Student: The target is 3-methyladenine DNA glycosylase from Sphingomonas: MNRLDAWRSDWRSQIDAETPEFVGGFPPNRLSDRRVFEAFTVALLSGNARWDRIAAVRPALSEPFHHYDLARFAALSDVNIDQTLVPWFARHRAGSAGLAQGLRRLRRTATVLEAHGSYEYLRDVFAAADGSPDRAAVLLGHSSQWKLPGFGIALAAEALRLLGFDLSKPDRHVLRALGSWDIVAFSRWDRKGEFTAPQARPKELASAMTAVRALAADNEVGTSVCTSVIWTAGAVSGARLTNAEFAALAMEASGKDLTSMDRGRKDGETTV

The starting minibinder is: MKKELPKELLKLLIEFPKEINPDDPEEGALEAAAKIVKEAHKKGVDVDVSGHPYLEEIYEELKKK

A model of the two together, with the target as the first chain:
């Protein structure tokens, strides 16, 4: 079995087995406190740290995280974090600068979730969001009442995606593409290495998530599929490629002409 | 043209994953991304794949030569 099949199996297993389709609202009691805390833990660890390394150690994370028991994680001392947990990640080649501080913030999040109940916390956030996953991510990452320590809007969106909600993570790649296409206006662009990307304010992140959802709806696909496509454009085109140059690249990769792909039908029936 | 191209580009990008895997567009999107990254590398176009475990692995393999 190659790495692609193993990665796809792990990803699909998380979504299919633990987060059944949401119909008409927030699911009753199917999300255990431990599953919710696991999703936020994995999302936090996968910030700008090497995602491939976090994915590789994910099956082993349960033990050092006390099987995602909220009360036990919330009770960890700084010594436990610094002398046991951080070195564990280093031995597994999954450490990062700032990991210790991230884990301290996650401990505070565990305290919040334990005191409120993890399911109840998400239920109440979604109620305040009028059932919108996009608004829920904004509340979890940027609000006086619901922000979780260690989570901005993008990491909160990732945690919700791991729990099976259909939304975009407004990370630097998605923002770069949307800004390059002038779909969302960003007031500030920062350089990270050889690439630029927006440094988006909360309103701009919310606009990006809404824009991806609207584009997905216009094209009759799930928001997760649409955001993956937009992410790919941001990974490749950056601020250096024009839209025409990116289109030519994508057409060469596909082996197709845009006009041949659109022959005869505009909506829904593309099985020619 | 006032930025009409992004809609047509998005249409291509969405249809490409469906062509690759009509039964599972999310898997199709991953494979489409891999093909685009490979084509970009072949043409000397810089790519920023950090944050994606699958594309990071593919790009590392491309760079070994």
């Amino acid at each position: 079995m190659n790495r692609l099949d193993a990665w796809r199996s792990d990803w699909r297993s998380q979504i299919d087995a633990e987060t059944p389709e949401f119909v008409g609202g927030f699911p009753p009691n199917r999300l255990s406190d431990r599953r919710v805390f696991e999703a936020f833990t994995v999302a936090l660890l996968s910030g700008n740290a090497r995602w491939d390394r976090i994915a590789a150690v994910r099956p082993a994370l349960s033990e050092p995280f006390h099987h995602y028991d909220l009360a036990r994680f919330a009770a960890l001392s700084d010594v436990n974090i610094d002398q046991t947990l951080v070195p564990w990640f280093a031995r597994h080649r999954a450490g990062s600068a700032g990991l210790a501080q991230g884990l301290r913030r996650l401990r505070r999040t565990a305290t919040v979730l334990e005191a409120h109940g993890s399911y109840e916390y998400l239920r109440d956030v979604f109620a305040a969001a009028d059932g919108s996953p996009d608004r829920a991510a904004v509340l979890l990452g940027h609000s006086s009442q619901w922000k979780l320590p260690g989570f901005g809007i993008a990491l909160a969106a990732e945690a919700l995606r791991l729990l099976g909600f259909d939304l975009s993570k407004p990370d630097r790649h998605v923002l770069r593409a949307l800004g390059s296409w002038d779909i969302v206006a960003f007031s500030r662009w920062d350089r990270k290495g050889e690439f630029t990307a927006p440094q988006a304010r909360p309103k701009e992140l919310a606009s990006a998530m809404t824009a991806v959802r609207a584009l997905a709806a216009d094209n009759e696909v799930g928001t997760s599929v649409c955001t993956s496509v937009i992410w790919t454009a941001g990974a490749v085109s950056g601020a250096r490629l024009t839209n025409a140059e990116f289109a030519a690249l994508a057409m060469e990769a596909s082996g197709k002409d845009l006009t041949s792909m659109d022959r005869g039908r505009k909506d829904g029936e593309t099985t020619v | 043209m006032k930025k009409e191209l992004p809609k047509e580009l998005l249409k291509l990008l969405i249809e490409f994953p469906k062509e690759i895997n009509p039964d599972d567009p999310e898997e199709g999107a991953l494979e489409a991304a891999a093909k685009i990254v490979k084509e970009a590398h072949k043409k000397g176009v810089d790519v920023d794949v950090s944050g994606h475990p699958y594309l990071e692995e593919i790009y590392e393999e491309l760079k070994k030569k």

Tutor: All structures and binding outcomes here are computed rather than measured.

Student: Does the binder hold on more tightly with A to N at position 33 and L to W at position 55?

Tutor: Seemingly not; its predicted grip loosens. A33, in binder helix 2, rests against target T232, and L55, in helix 3, against target W231. Both replacements are larger and may crowd these neighbors, but the variant has no reliable pose, and neither mutation can be blamed alone.

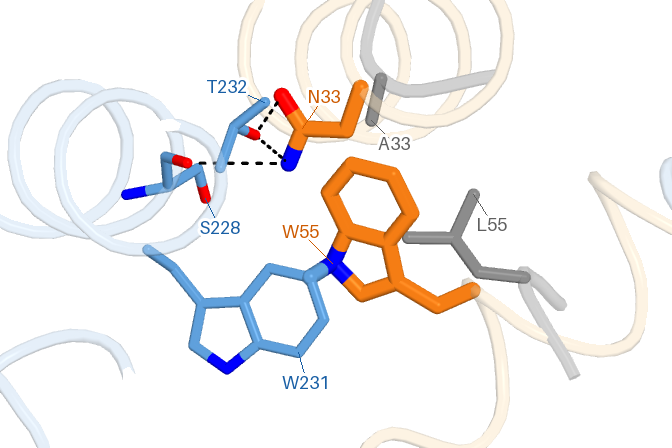
Binder mutations A to N at position 33 and L to W at position 55 near target W231 and T232, with old side chains gray, new ones orange and target residues blue. Dashes in these pictures mark polar contacts in a single prediction; only those that persist from model to model count as bonds in the text.

Student: Tell me what K to H at position 11 and H to V at position 52 do to affinity.

Tutor: They leave predicted affinity about unchanged, so the baseline stays. Position 11, in helix 1, trades a salt bridge with target D262 for a glancing touch on target N219. In the binder's loop, valine meets target W231 as histidine did, suggesting that this contact needs no ring.

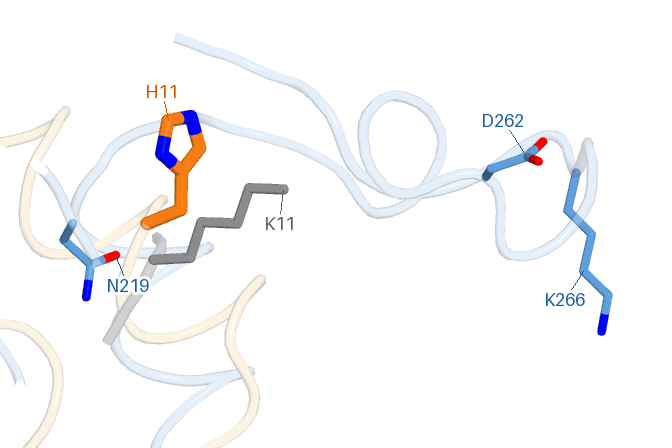
K to H at binder position 11, with target N219 and D262.

Student: How does I to F at position 36 compare with the baseline?

Tutor: It probably underperforms. The helix 2 isoleucine fits against target T232 and A250. The variant cannot be placed with confidence; perhaps a rigid aromatic ring is too bulky for that space.

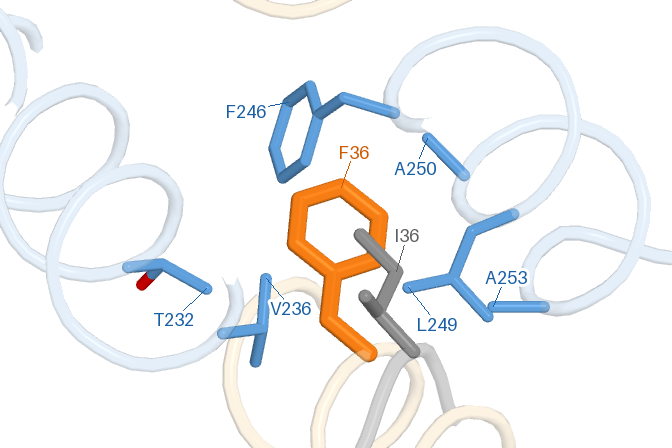
I to F at binder position 36, with target T232, F246 and A250.

Student: Is the hold tighter with L to I at position 13 and Y to M at position 54?

Tutor: Apparently not; the modelled hold weakens. Binder L13, in helix 1, contacts target V229 and F246, while Y54, in helix 3, meets target L4. No dependable pose emerges. Both replacements are hydrophobic, so shape may matter at one or both sites.

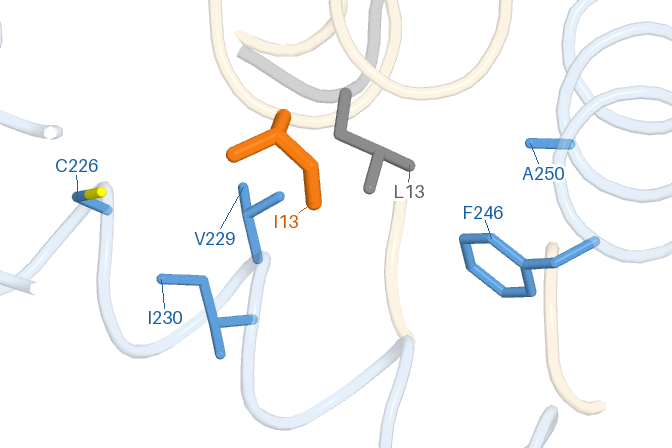
L to I at binder position 13, overlaid on the earlier pose, with target V229 and F246.

Student: What does V to P at position 47 do to affinity?

Tutor: It raises predicted affinity, and this variant becomes the baseline. Both loop residues lie against target V236, and some contacts elsewhere disappear, so contacts don't explain the gain. Proline restricts the backbone and may steady the loop in its bound shape.

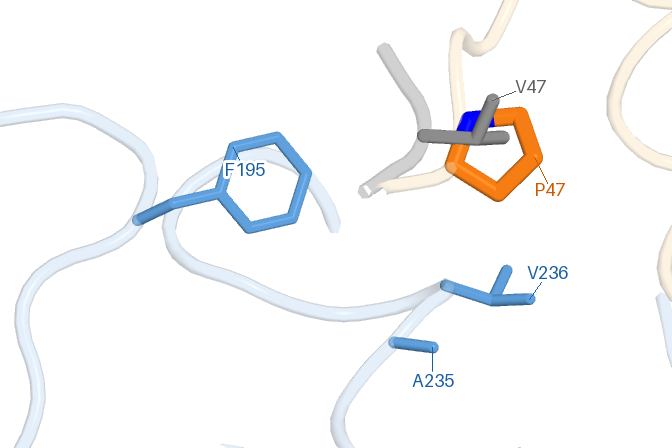
V to P at binder position 47, with target F195, A235 and V236.

Student: Evaluate L to Q at position 13 with Y to Q at position 54.

Tutor: The pair probably falls far below the baseline, where binder Y54 touches target L4 and W7 and hydrogen-bonds to target R8. The new contacts are uncertain. Losing that ring could be costly, as could burying a polar amide beside target V229 and F246.

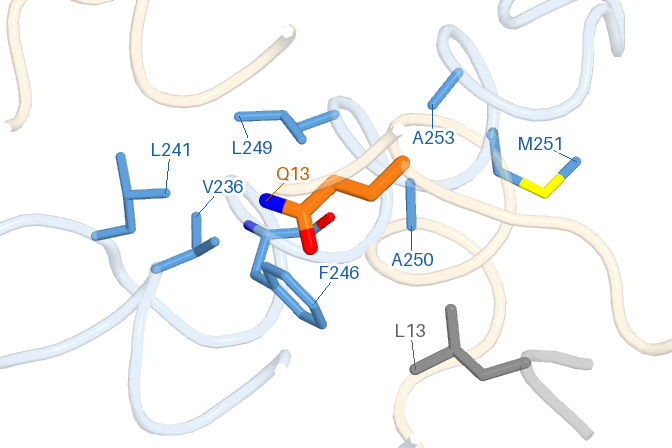
L to Q at binder position 13, overlaid on the earlier pose, with target F246 and A250.

Student: Does L to R at position 13, alone, tighten the grip?

Tutor: Seemingly not; the predicted grip loosens sharply, and no convincing pose remains. This trial isolates position 13. Target V229 and F246 offer leucine a nonpolar surface, which likely cannot compensate for burying arginine's charge.

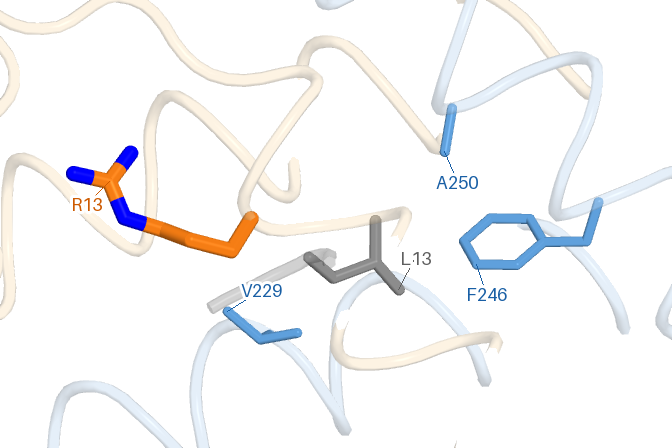
L to R at binder position 13, overlaid on the earlier pose, with target V229, F246 and A250.

Student: What happens to affinity with E to N at position 39 and G to E at position 44?

Tutor: It is predicted to drop steeply. Binder E39, in helix 2, lies along target L249, E252 and A253 despite the neighboring like charge, and loop residue G44 grazes target R240. The variant's placement is unclear. Shorter asparagine may lose packing, or the loop may need glycine's flexibility.

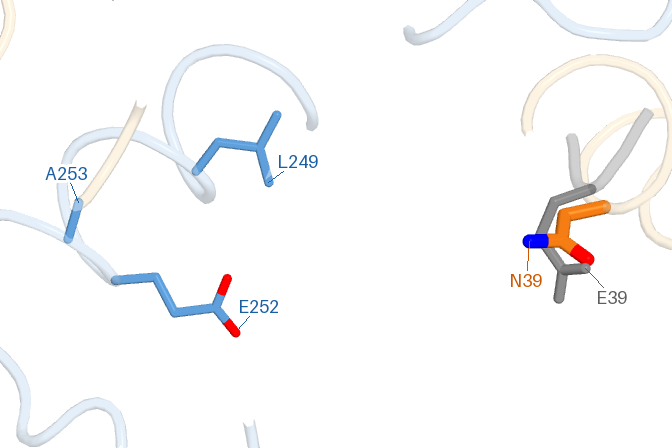
E to N at binder position 39, with target L249, E252 and A253.

Student: How does D to Q at position 48 measure up?

Tutor: It probably underperforms the baseline by a wide margin. This loop aspartate forms a salt bridge with target R172, makes backbone hydrogen bonds with target H173 and A235, and leans on target F195. Glutamine yields no trustworthy pose. Being neutral and longer, it plausibly disrupts that network.

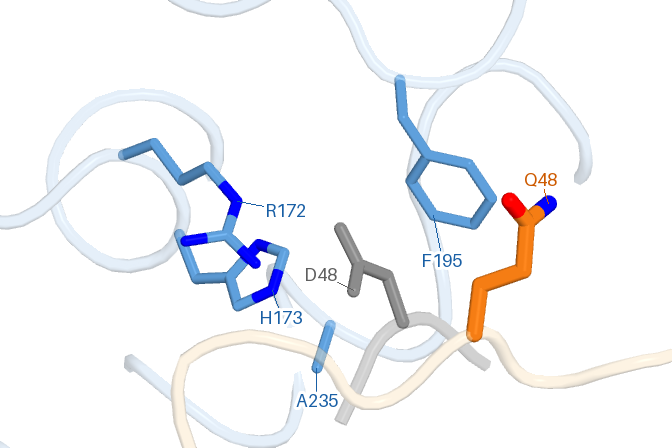
D to Q at binder position 48, overlaid on the earlier pose, with target R172, H173, F195 and A235.

Student: Do K to L at position 11 and A to E at position 33 strengthen the hold?

Tutor: Apparently not; the computed hold is far weaker, with no settled pose. Binder K11 only brushes target N219 in this baseline, whereas binder A33 sits against target T232. I suspect a large charged group fits poorly there, though this trial doesn't separate the mutations.

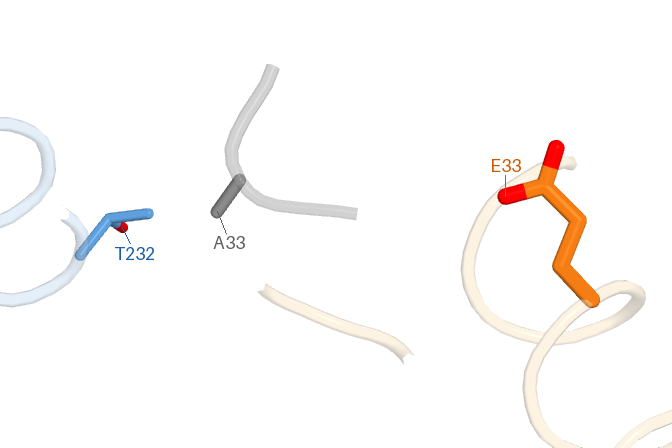
A to E at binder position 33, overlaid on the earlier pose, with target T232.

Student: Tell me what L to Q at position 30 and I to V at position 36 do to affinity.

Tutor: They lower predicted affinity. In helix 2, leucine 30 skims target R8, and glutamine skims target D5 and R8. Valine 36 keeps target T232 but exchanges target F246 and A250 for L249. The smaller side chain may underfill that site, although either mutation could contribute.

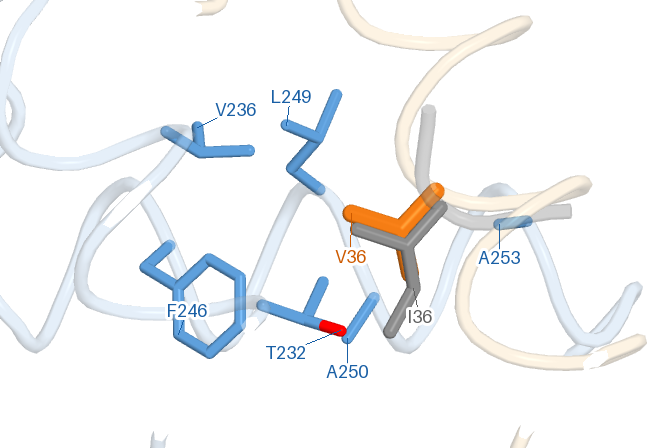
I to V at binder position 36, with target T232, F246, L249 and A250.

Student: Evaluate L to I at position 10 with E to K at position 27.

Tutor: The pair probably outperforms the baseline, and both carry forward. In helix 1, isoleucine keeps leucine's contact with target L215 and adds target W181. In helix 2, glutamate's salt bridges with target R8 and R12 give way to lysine's with target D5, plus packing against target L4. Either the added hydrophobic contact or the new charge pairing could help.

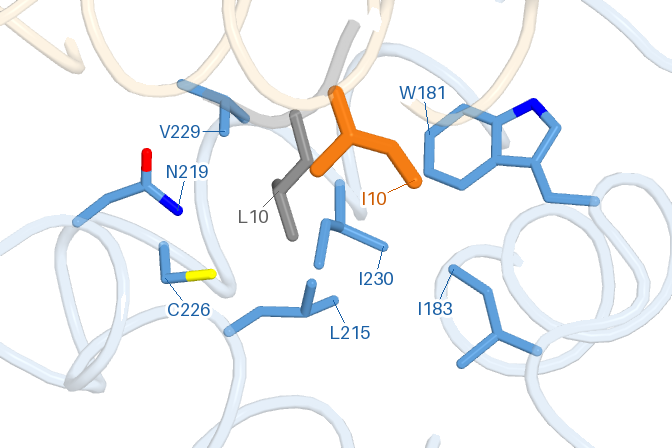
L to I at binder position 10, with target W181, L215 and I230.

Student: Is the grip tighter with L to E at position 12 and V to I at position 37?

Tutor: Seemingly not; the predicted grip stays similar, and the baseline stands. Position 12, in helix 1, gives up target A250 and M251 for contact with target M261 and a salt bridge to target K256. Position 37, in helix 2, goes from no steady contact to grazing target T232 and V236. Gains and losses may cancel.

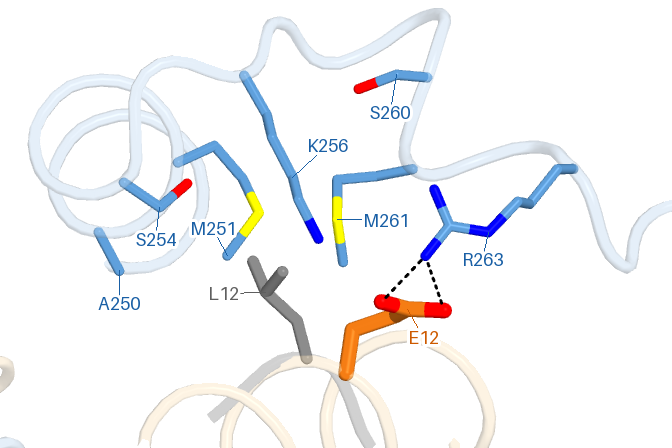
L to E at binder position 12, with target M251, K256 and M261.

Student: What do L to F at position 13 and A to L at position 29 do to affinity?

Tutor: They greatly lower expected affinity. Phenylalanine keeps target V229 and F246 but loses target W181, which leucine reaches in this baseline. Position 29, in helix 2, goes from brushing target V225 and S228 to pressing on target V229. Two enlarged side chains may overcrowd that spot.

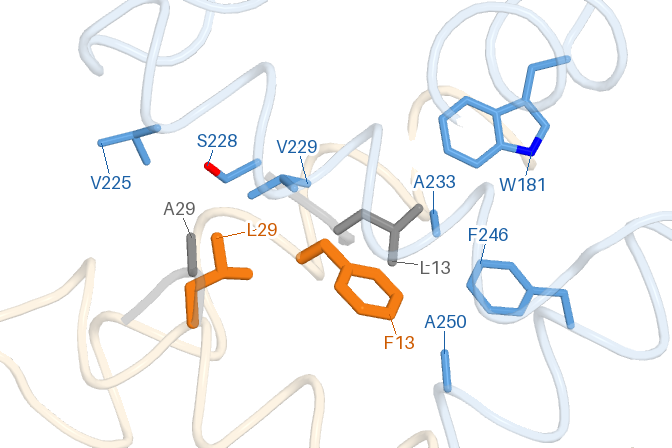
L to F at binder position 13 and A to L at position 29, with target W181, V229 and F246.

Student: How does L to E at position 12 fare alongside P to A at position 17?

Tutor: The pair probably beats the baseline, and both are kept. Glutamate retains target M251 and swaps target A250 for M261. Alanine loses proline's contacts with target V225 and V229. Elsewhere, binder I10, I36 and A40 gain target I230, A250 and L249 respectively, though binder L13 loses target F246. Removing proline may let helix 1 settle better, but neither mutation is tested alone.

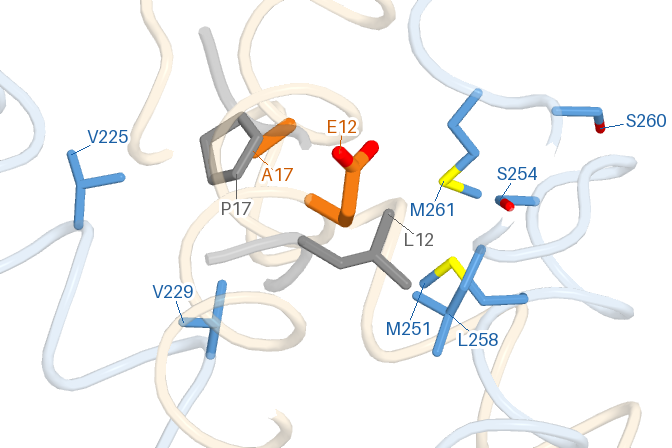
L to E at binder position 12 and P to A at position 17, with target V225, V229, M251 and M261.

Student: Which design is best overall?

Tutor: The one carrying I10, E12, A17, K27 and P47, predicted to bind far better than the start: MKKELPKELIKELIEFAKEINPDDPEKGALEAAAKIVKEAHKKGVDPDVSGHPYLEEIYEELKKK

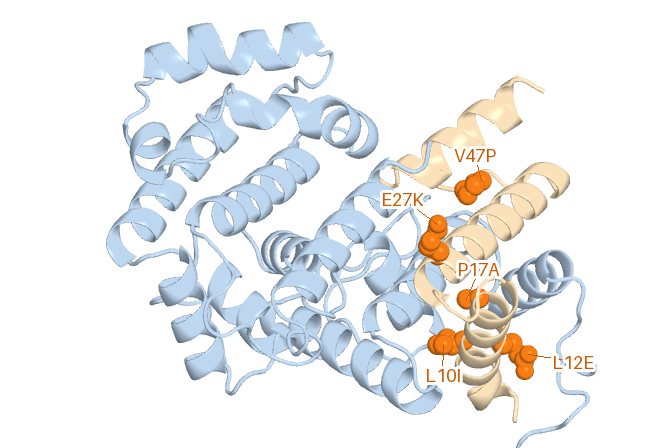
The final complex, with the target pale blue, the binder pale orange and side chains that differ from the start as orange spheres.

Student: What does this target want from a binder?

Tutor: The predictions favor closely fitted aliphatic side chains: leucine at binder position 13 against target V229, and isoleucine at 36 against target T232 and A250. In the loop, they favor proline at 47 beside target V236 and aspartate at 48 facing target R172.

Paired mutations give more tentative support to isoleucine at 10 by target W181 and L215, lysine at 27 near target D5, and alanine at 17 and 33. Position 12 tolerates glutamate, and 52 valine.

The predictions argue against arginine at 13, phenylalanine at 36 and glutamine at 48. Every variant that replaces binder L13 or enlarges binder A33 fares worse, so they favor keeping extra bulk and charge away from those sites.